Student: The target is a tail fiber assembly protein from Enterobacterales: MMKYLYVNNLAYPYELKSLYVEKGEWPEEKGVDIDEVIFREYFYDTPPEGKYRCVGEDGLPAWVDIPPPTREEQIG

The starting antibody Fv, numbered sequentially along each chain, is: VH: QVQLVQSGAEVKKPGASVKVSCKASGYTLRYYLIHWVRQAPGQGLEWMGYIDSQNGITKYNEKFKGKATMTSDTSASTAYMELSSLRSDDTAVYYCARPRLGFYGGLAYWGQGTTVTVSS VL: DIVMTQSPSTLSASVGDRVTITCKASQSINFFLAWYQQKPGKAPKLLISDASVLQSGVPSRFSGSGSGTEFTLTISSLQPDDFATYFCQQNVFPPETFGQGTKLEIK

Backbone model:
């Protein structure tokens, strides 16, 4: 089973860890490991309508409603 | 409808600075990264970095550290990129772009590009 | 840095042809590859994300395949609107990098 380190709302593939370490880019923070099923849902598949990915309270990815844009954001 | 509208073309002398703006509409800027990509005349695409508008965290291509500074103003729905100490080889079209997904996926939405010309 | 190498650099073809463009990564990028179309004076347009996911509004004659280090973009029956430059991009390992481009020309 392919695994990813999830930290700061990003997923880092363990398959590429050595490249990240060599460049000093592998995260130092403690995160949670996620399997390919969770990775596919949150990083590959289309998000549920009106939602964005965030870090849940358990440190795993979660879907959260996108708040309606403010008036200023709507008019651009 | 998601749109990214960039500031107009700039002509600068070597040593000057330029600040390109990228105004987002049709979505909430703070929930998506803004990437910056350049294309020198007759050349391919070169990734410069991104800014996370939620927290101001940036990732730069090392080639552009010290050259480019990326910022955002979420209340104005606008991302910025400033290029400092311009040289003639900074002449290019500069694009802002937003990924399809909040953090990952290909760059689905692109600004129209801002031509920066640096003439000596 | 991960180097993305496209082949061919220029491709001449006729309307109706099946066209294949290849992109090789210098190291495995799993499926983290996007394909773009760019016409002169225009911004790139995303065609394919995640190696094989066709983008909304892109004609079904476009398809992507591959994983790891080798990827292909295929146009099953070339149309006049398809004459453009095509770029692949890896987007998993900073700095993100583009292939050098493939110019698809009318024969």
């Amino acid at each position: 089973m392919m695994k990813y380190l999830y930290v700061n709302n990003l997923a880092y593939p363990y398959e590429l860890k050595s490249l990240y370490v060599e460049k000093g880019e592998w995260p130092e923070e403690k995160g949670v490991d996620i399997d390919e099923v969770i990775f596919r849902e949150y990083f590959y598949d289309t998000p549920p309508e009106g939602k964005y990915r965030c870090v849940g309270e358990d440190g795993l990815p979660a879907w959260v409603d996108i708040p309606p844009p403010t008036r200023e954001e709507q008019i651009g | 409808q998601v749109q990214l509208v960039q500031s107009g073309a700039e002509v600068k002398k070597p040593g000057a600075s330029v600040k390109v703006s990228c105004k987002a509409s049709g979505y909430t800027l703070r929930y998506y990264l803004i990437h910056w990509v350049r294309q020198a005349p007759g050349q391919g695409l070169e990734w410069m970095g991104y800014i996370d508008s939620q927290n101001g965290i940036t990732k730069y291509n090392e080639k552009f550290k010290g050259k480019a500074t990326m910022t955002s103003d979420t209340s104005a729905s606008t991302a910025y990129m400033e290029l400092s100490s311009l040289r003639s080889d900074d002449t290019a079209v500069y694009y802002c772009a937003r990924p399809r997904l909040g953090f990952y996926g290909g760059l689905a939405y692109w600004g129209q590009g801002t031509t920066v010309t640096v003439s000596s | 840095d991960i180097v993305m190498t496209q082949s061919p650099s220029t491709l001449s073809a006729s309307v109706g042809d099946r066209v294949t463009i290849t992109c090789k990564a210098s190291q495995s990028i799993n499926f983290f590859l996007a394909w773009y179309q760019q016409k002169p004076g225009k911004a790139p347009k995303l065609l394919i994300s995640d190696a094989s996911v066709l983008q909304s509004g892109v004609p079904s004659r476009f398809s992507g395949s591959g994983s790891g280090t080798e990827f292909t973009l295929t146009i099953s029956s070339l149309q006049p609107d398809d004459f453009a430059t095509y770029f692949c991009q890896q987007n998993v390992f900073p700095p993100e990098t583009f292939g050098q481009g493939t110019k698809l020309e009318i024969k």

Tutor: Every structure and binding outcome here is a prediction, with no measurement behind it.

Student: What does VH F103R do in CDR-H3?

Tutor: Predicted affinity is essentially unchanged, so the start remains the current lead. An aromatic ring gives way to a positive charge, but neither version docks reliably enough to compare contacts.

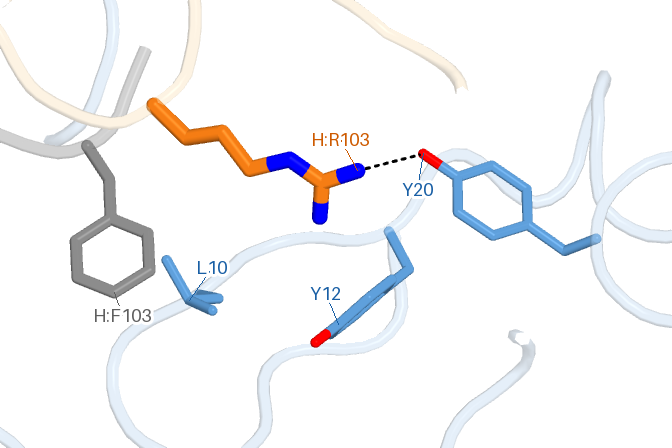
VH F103R near target L10, Y12 and Y20, with the old binder overlaid on the new pose: old side chain gray, new orange, target blue. The close-ups each come from a single predicted structure, whose polar contacts are dashed; a bond that most other predictions lack is treated as absent in the text.

Student: What about VH K59H in CDR-H2 with VH F103Y?

Tutor: This candidate is less likely to bind, by the model. It gives up a dependable positive charge and adds a hydroxyl, but its placement is too uncertain to say which matters.

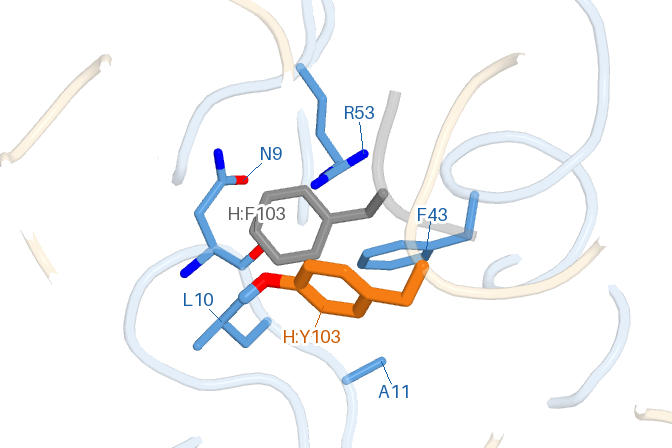
VH F103Y, overlaid near target L10, F43 and R53.

Student: And VL F32L, V92W and F93R?

Tutor: The calculation disfavors them. CDR-L1 and CDR-L3 each lose a phenylalanine while a bulky tryptophan arrives, though there are no trustworthy contacts to explain the result.

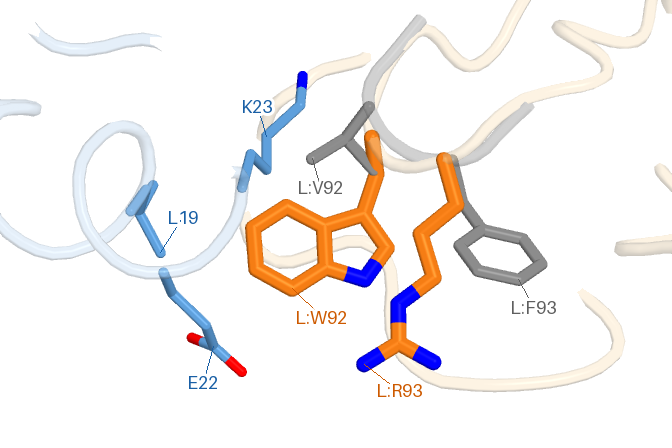
VL F93R and V92W, overlaid near target L19, E22 and K23.

Student: How does VH R100I fare with VL F31V?

Tutor: Predicted affinity falls. Branched aliphatic side chains replace a charged hydrogen-bond donor and a ring; with the binding mode unsettled, the cause stays open.

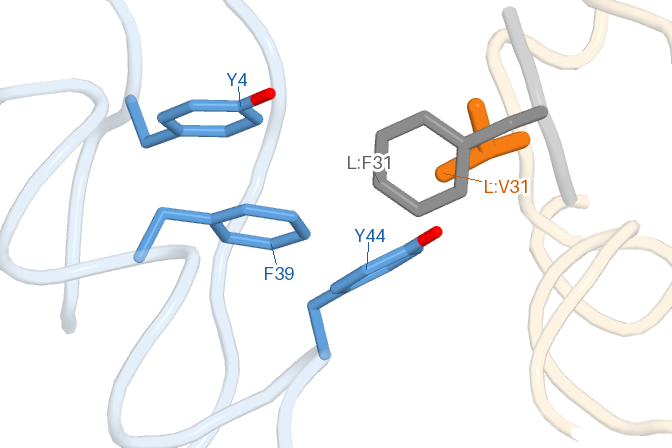
VL F31V beside target Y4, F39 and Y44.

Student: What happens with VH L101D and Y104F?

Tutor: The calculation has no real preference. CDR-H3 gains an acid and loses a hydroxyl, and the Fv still lacks a convincing position on the target.

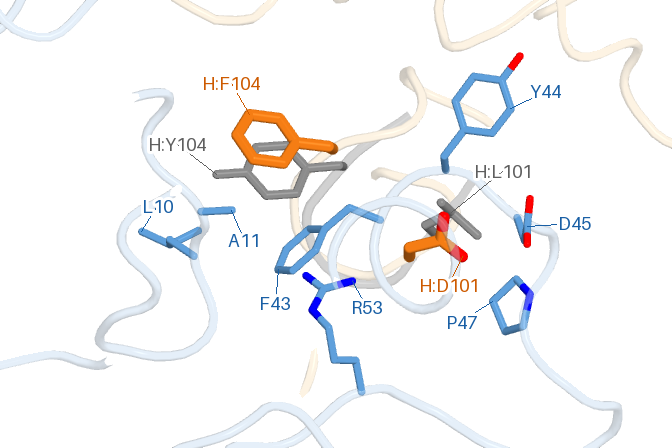
VH Y104F and L101D near target L10, F43, P47 and R53.

Student: And VL P95E in CDR-L3?

Tutor: Expected affinity stays about level. The new glutamate lies near target E25, an unpromising pairing of like charges, and the edit is not kept.

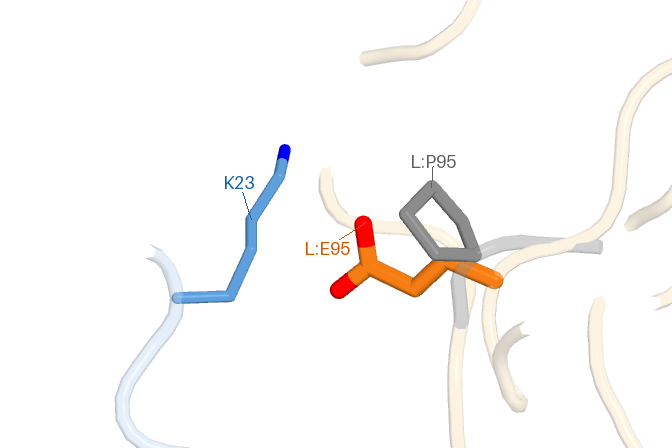
VL P95E beside target K23.

Student: What about VH Y31W in CDR-H1 with VH Y104I?

Tutor: They are expected to reduce affinity, so the start is still the current lead. One tyrosine becomes a larger aromatic and the other an aliphatic residue, but the docking is too doubtful to explain the drop.

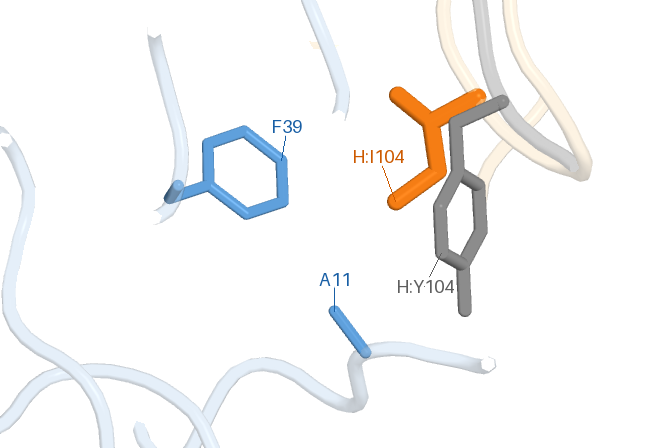
VH Y104I, overlaid near target A11 and F39.

Student: What if VH F103Y comes with VL V53R in CDR-L2?

Tutor: Predicted affinity rises sharply, and this candidate becomes the current lead. Where no contacts could be trusted before, VH Y103 now rests against target L10. VL R53 lies against target Y44, hydrogen-bonds to its backbone and forms a salt bridge with target D45. Arginine offers reach and charge that valine lacks, which plausibly helps, but neither edit appears alone, so the credit belongs to the pair.

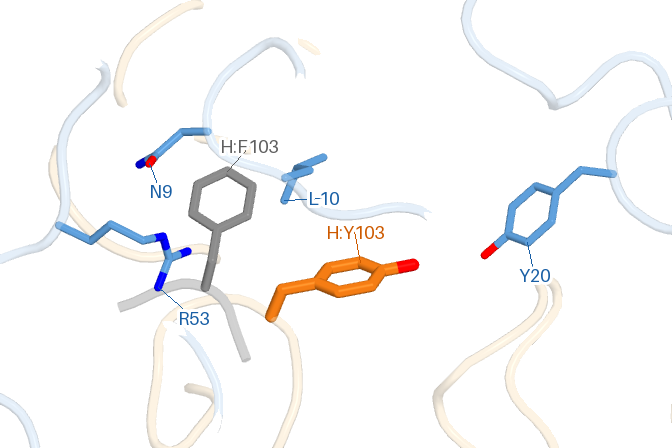
VH F103Y among target N9, L10, Y20 and R53.

Student: On that background, what does VH G102N do?

Tutor: It is strongly favored by the calculation and joins the current lead. The glycine only grazes target R53, whereas the asparagine's backbone hydrogen-bonds to it, taking over from VH L101. VH Y104 shifts its packing from target A11 and F39 to L10 and R53, and VL R53 gains a hydrogen bond to target T46. Since VH N102 bonds through its backbone, the benefit may come from a less flexible, better positioned loop.

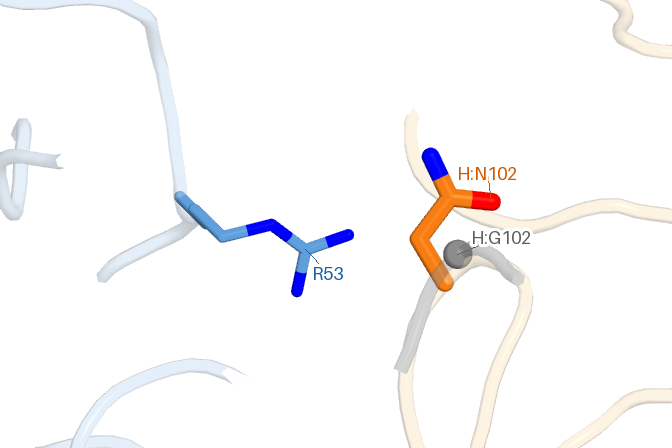
VH G102N beside target R53.

Student: How about VH N102D with VL N30H and F32V?

Tutor: By the model, this candidate is far less likely to bind. VH D102 swaps the backbone bond for a salt bridge with target R53, and VL H30 keeps a hydrogen bond to target E15 while adding one to Y4. However, VL V32 loses the phenylalanine's packing against target P13 and F39, and VL V92 also leaves P13. Lost nonpolar contact may outweigh the polar gains, though the edits cannot be separated.

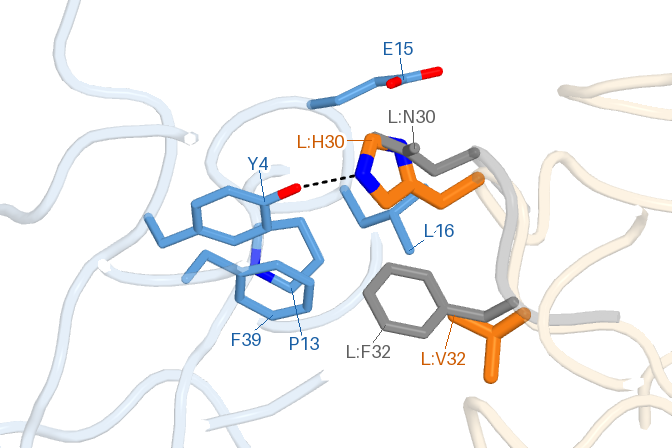
VL N30H and F32V near target Y4, P13, E15 and F39.

Student: And VH Y104H with VL S28T?

Tutor: Predicted affinity falls steeply. VH Y104 nestles against target L10, F43 and R53 and hydrogen-bonds to the A11 backbone; the smaller histidine merely brushes A11. VL T28 trades serine's hydrogen bond to target E15 for contact with L16. Either loss could matter.

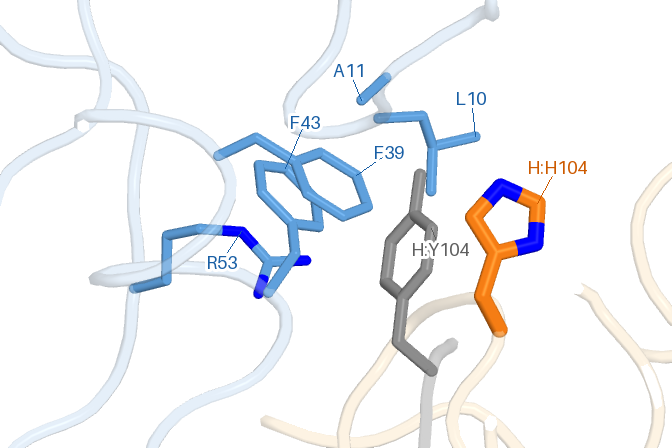
VH Y104H among target L10, A11, F43 and R53.

Student: What does VH L101W do alone?

Tutor: It is expected to reduce affinity greatly. Leucine fits against target F43, Y44 and P47, while tryptophan sits on T46 and P47. Its neighbors suffer too: VH R100 loses its bond to the target Y44 backbone, and VH Y103 leaves target L10. Despite some new contacts, the large ring probably displaces CDR-H3.

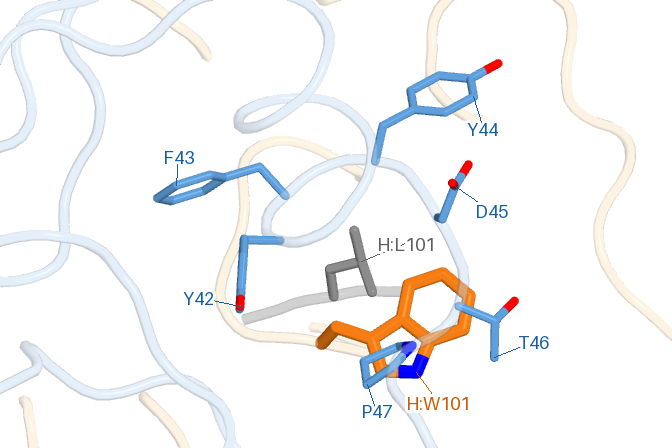
VH L101W near target F43, Y44, T46 and P47.

Student: And VL S52F in CDR-L2?

Tutor: The calculation strongly disfavors it. Phenylalanine presses against target Y44, which serine hardly reaches, but VL R53 loses its bond to target T46 and VH Y104 comes away from target L10 and R53. The added bulk seems to buy a local contact by disturbing others.

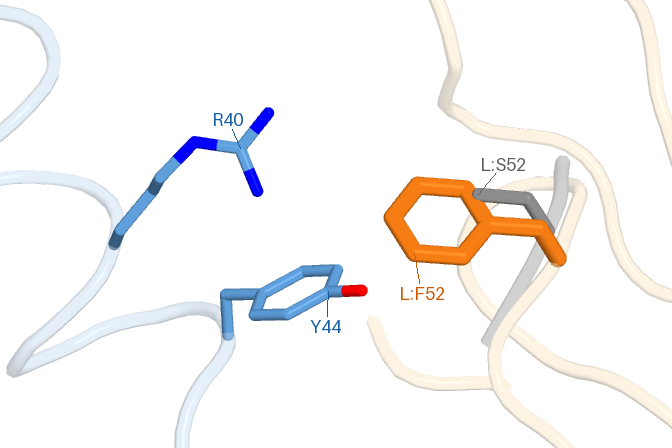
VL S52F beside target R40 and Y44.

Student: What about VH R30N with VL F93Y?

Tutor: Predicted affinity falls, so the current lead stands. Neither residue at VH 30 holds a lasting contact. VL Y93 retains the ring's packing with target L19, Y20 and K23 and adds a hydrogen bond to the L19 backbone, while VH Y104 moves from target R53 to F39. These contacts do not clearly explain the decline.

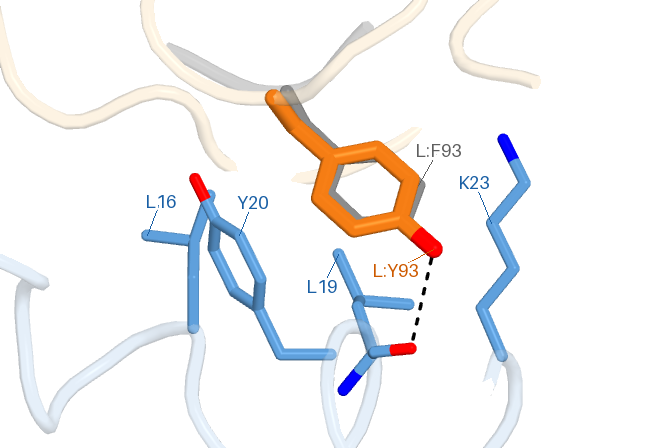
VL F93Y near target L19, Y20 and K23.

Student: How do VL Q27V, D50F and P94W fare?

Tutor: They are expected to enhance affinity, and all three enter the current lead. VL F50 covers target F39, F43 and Y44, where aspartate meets only Y44. VL W94 exchanges proline's backbone hydrogen bond to target K23 for packing against L10, Y12, Y20 and E25. VL V27 largely gives up glutamine's contact with target L19. Burying more aromatic surface is a plausible reason, although no single edit can be credited.

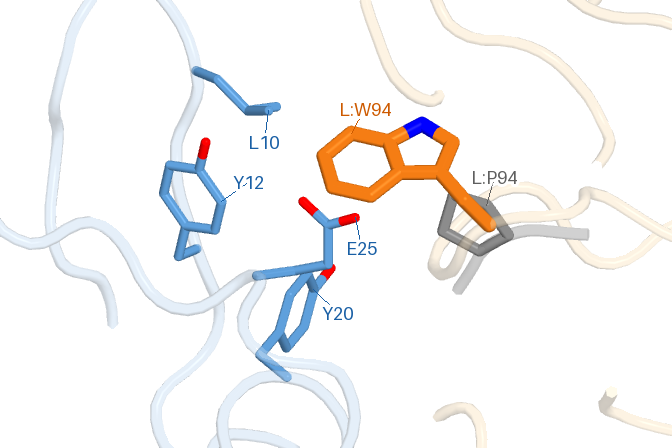
VL P94W among target L10, Y12, Y20 and E25.

Student: What happens with VH L101D, VL I29Y and VL F50Y?

Tutor: Binding becomes much less likely, by the model. VH D101 keeps target P47 but loses F43, and VH N102 loses its bond to target R53. VL Y50 replaces packing against target F39 and F43 with a hydrogen bond to the F43 backbone. VL Y29 engages target L16 more fully, while VL S28 loses its bond to target E15. Polar groups may suit the aromatic patch poorly, but VH L101D also appears in an earlier, neutral candidate, so blame is uncertain.

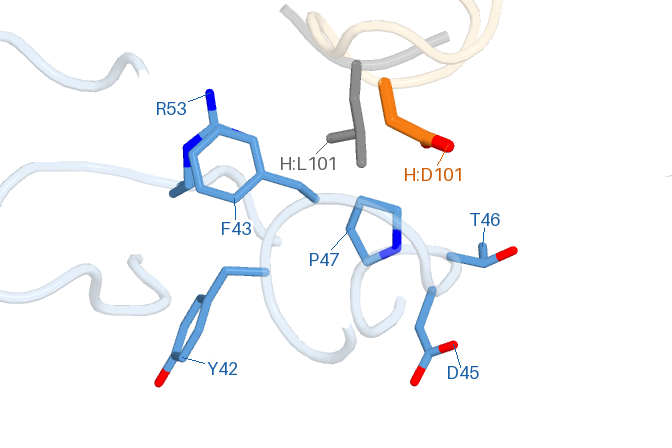
VH L101D near target F43, D45, P47 and R53.

Student: And VH T28Y in CDR-H1?

Tutor: Predicted affinity holds about steady, and the current lead stays. Tyrosine settles against target I66 and P69, which threonine only skims, but extra contact there apparently adds little.

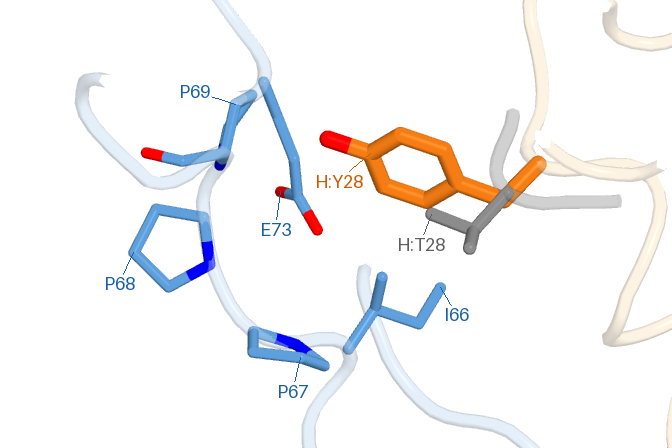
VH T28Y near target I66, P69 and E73.

Student: Which design comes out best overall?

Tutor: The one carrying VH G102N and F103Y with VL Q27V, D50F, V53R and P94W. It has a confidently modelled interface and is predicted to be far more likely to bind than the start: VH: QVQLVQSGAEVKKPGASVKVSCKASGYTLRYYLIHWVRQAPGQGLEWMGYIDSQNGITKYNEKFKGKATMTSDTSASTAYMELSSLRSDDTAVYYCARPRLNYYGGLAYWGQGTTVTVSS VL: DIVMTQSPSTLSASVGDRVTITCKASVSINFFLAWYQQKPGKAPKLLISFASRLQSGVPSRFSGSGSGTEFTLTISSLQPDDFATYFCQQNVFWPETFGQGTKLEIK

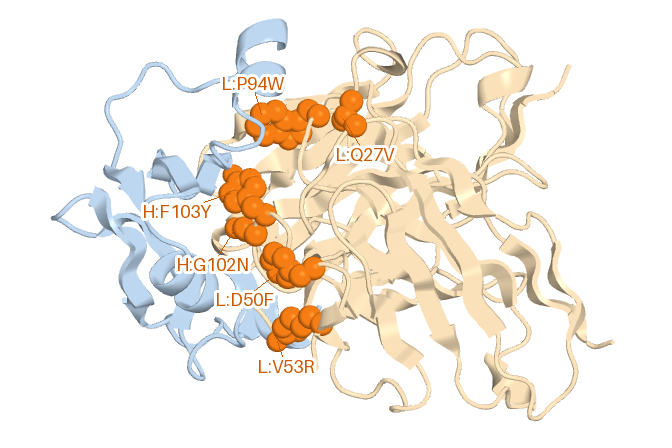
The whole final complex, with the target pale blue, the binder pale orange and side chains that differ from the start as orange spheres.

Student: What does this target want from a binder?

Tutor: The predictions favor nonpolar cover for target F39, F43 and Y44, supplied by leucine at VH 101 and aromatic rings at VH 104 and VL 31, 32 and 50. They also favor rings at VH 103 and VL 93 and 94 over the surface around target L10 and Y20.

Polar contacts frame that packing. Arginines at VH 100 and VL 53 bond to the target Y44 backbone, VH N102 holds target R53 through its own backbone, VL S28 and N30 bond to target E15, and VH K59 pairs with target E25.

The calculation disfavors extra bulk at VH 101 and VL 52, as well as combinations that shrink VH Y104 or VL F32. A new contact tends not to raise predicted affinity when it comes at the expense of this central packing.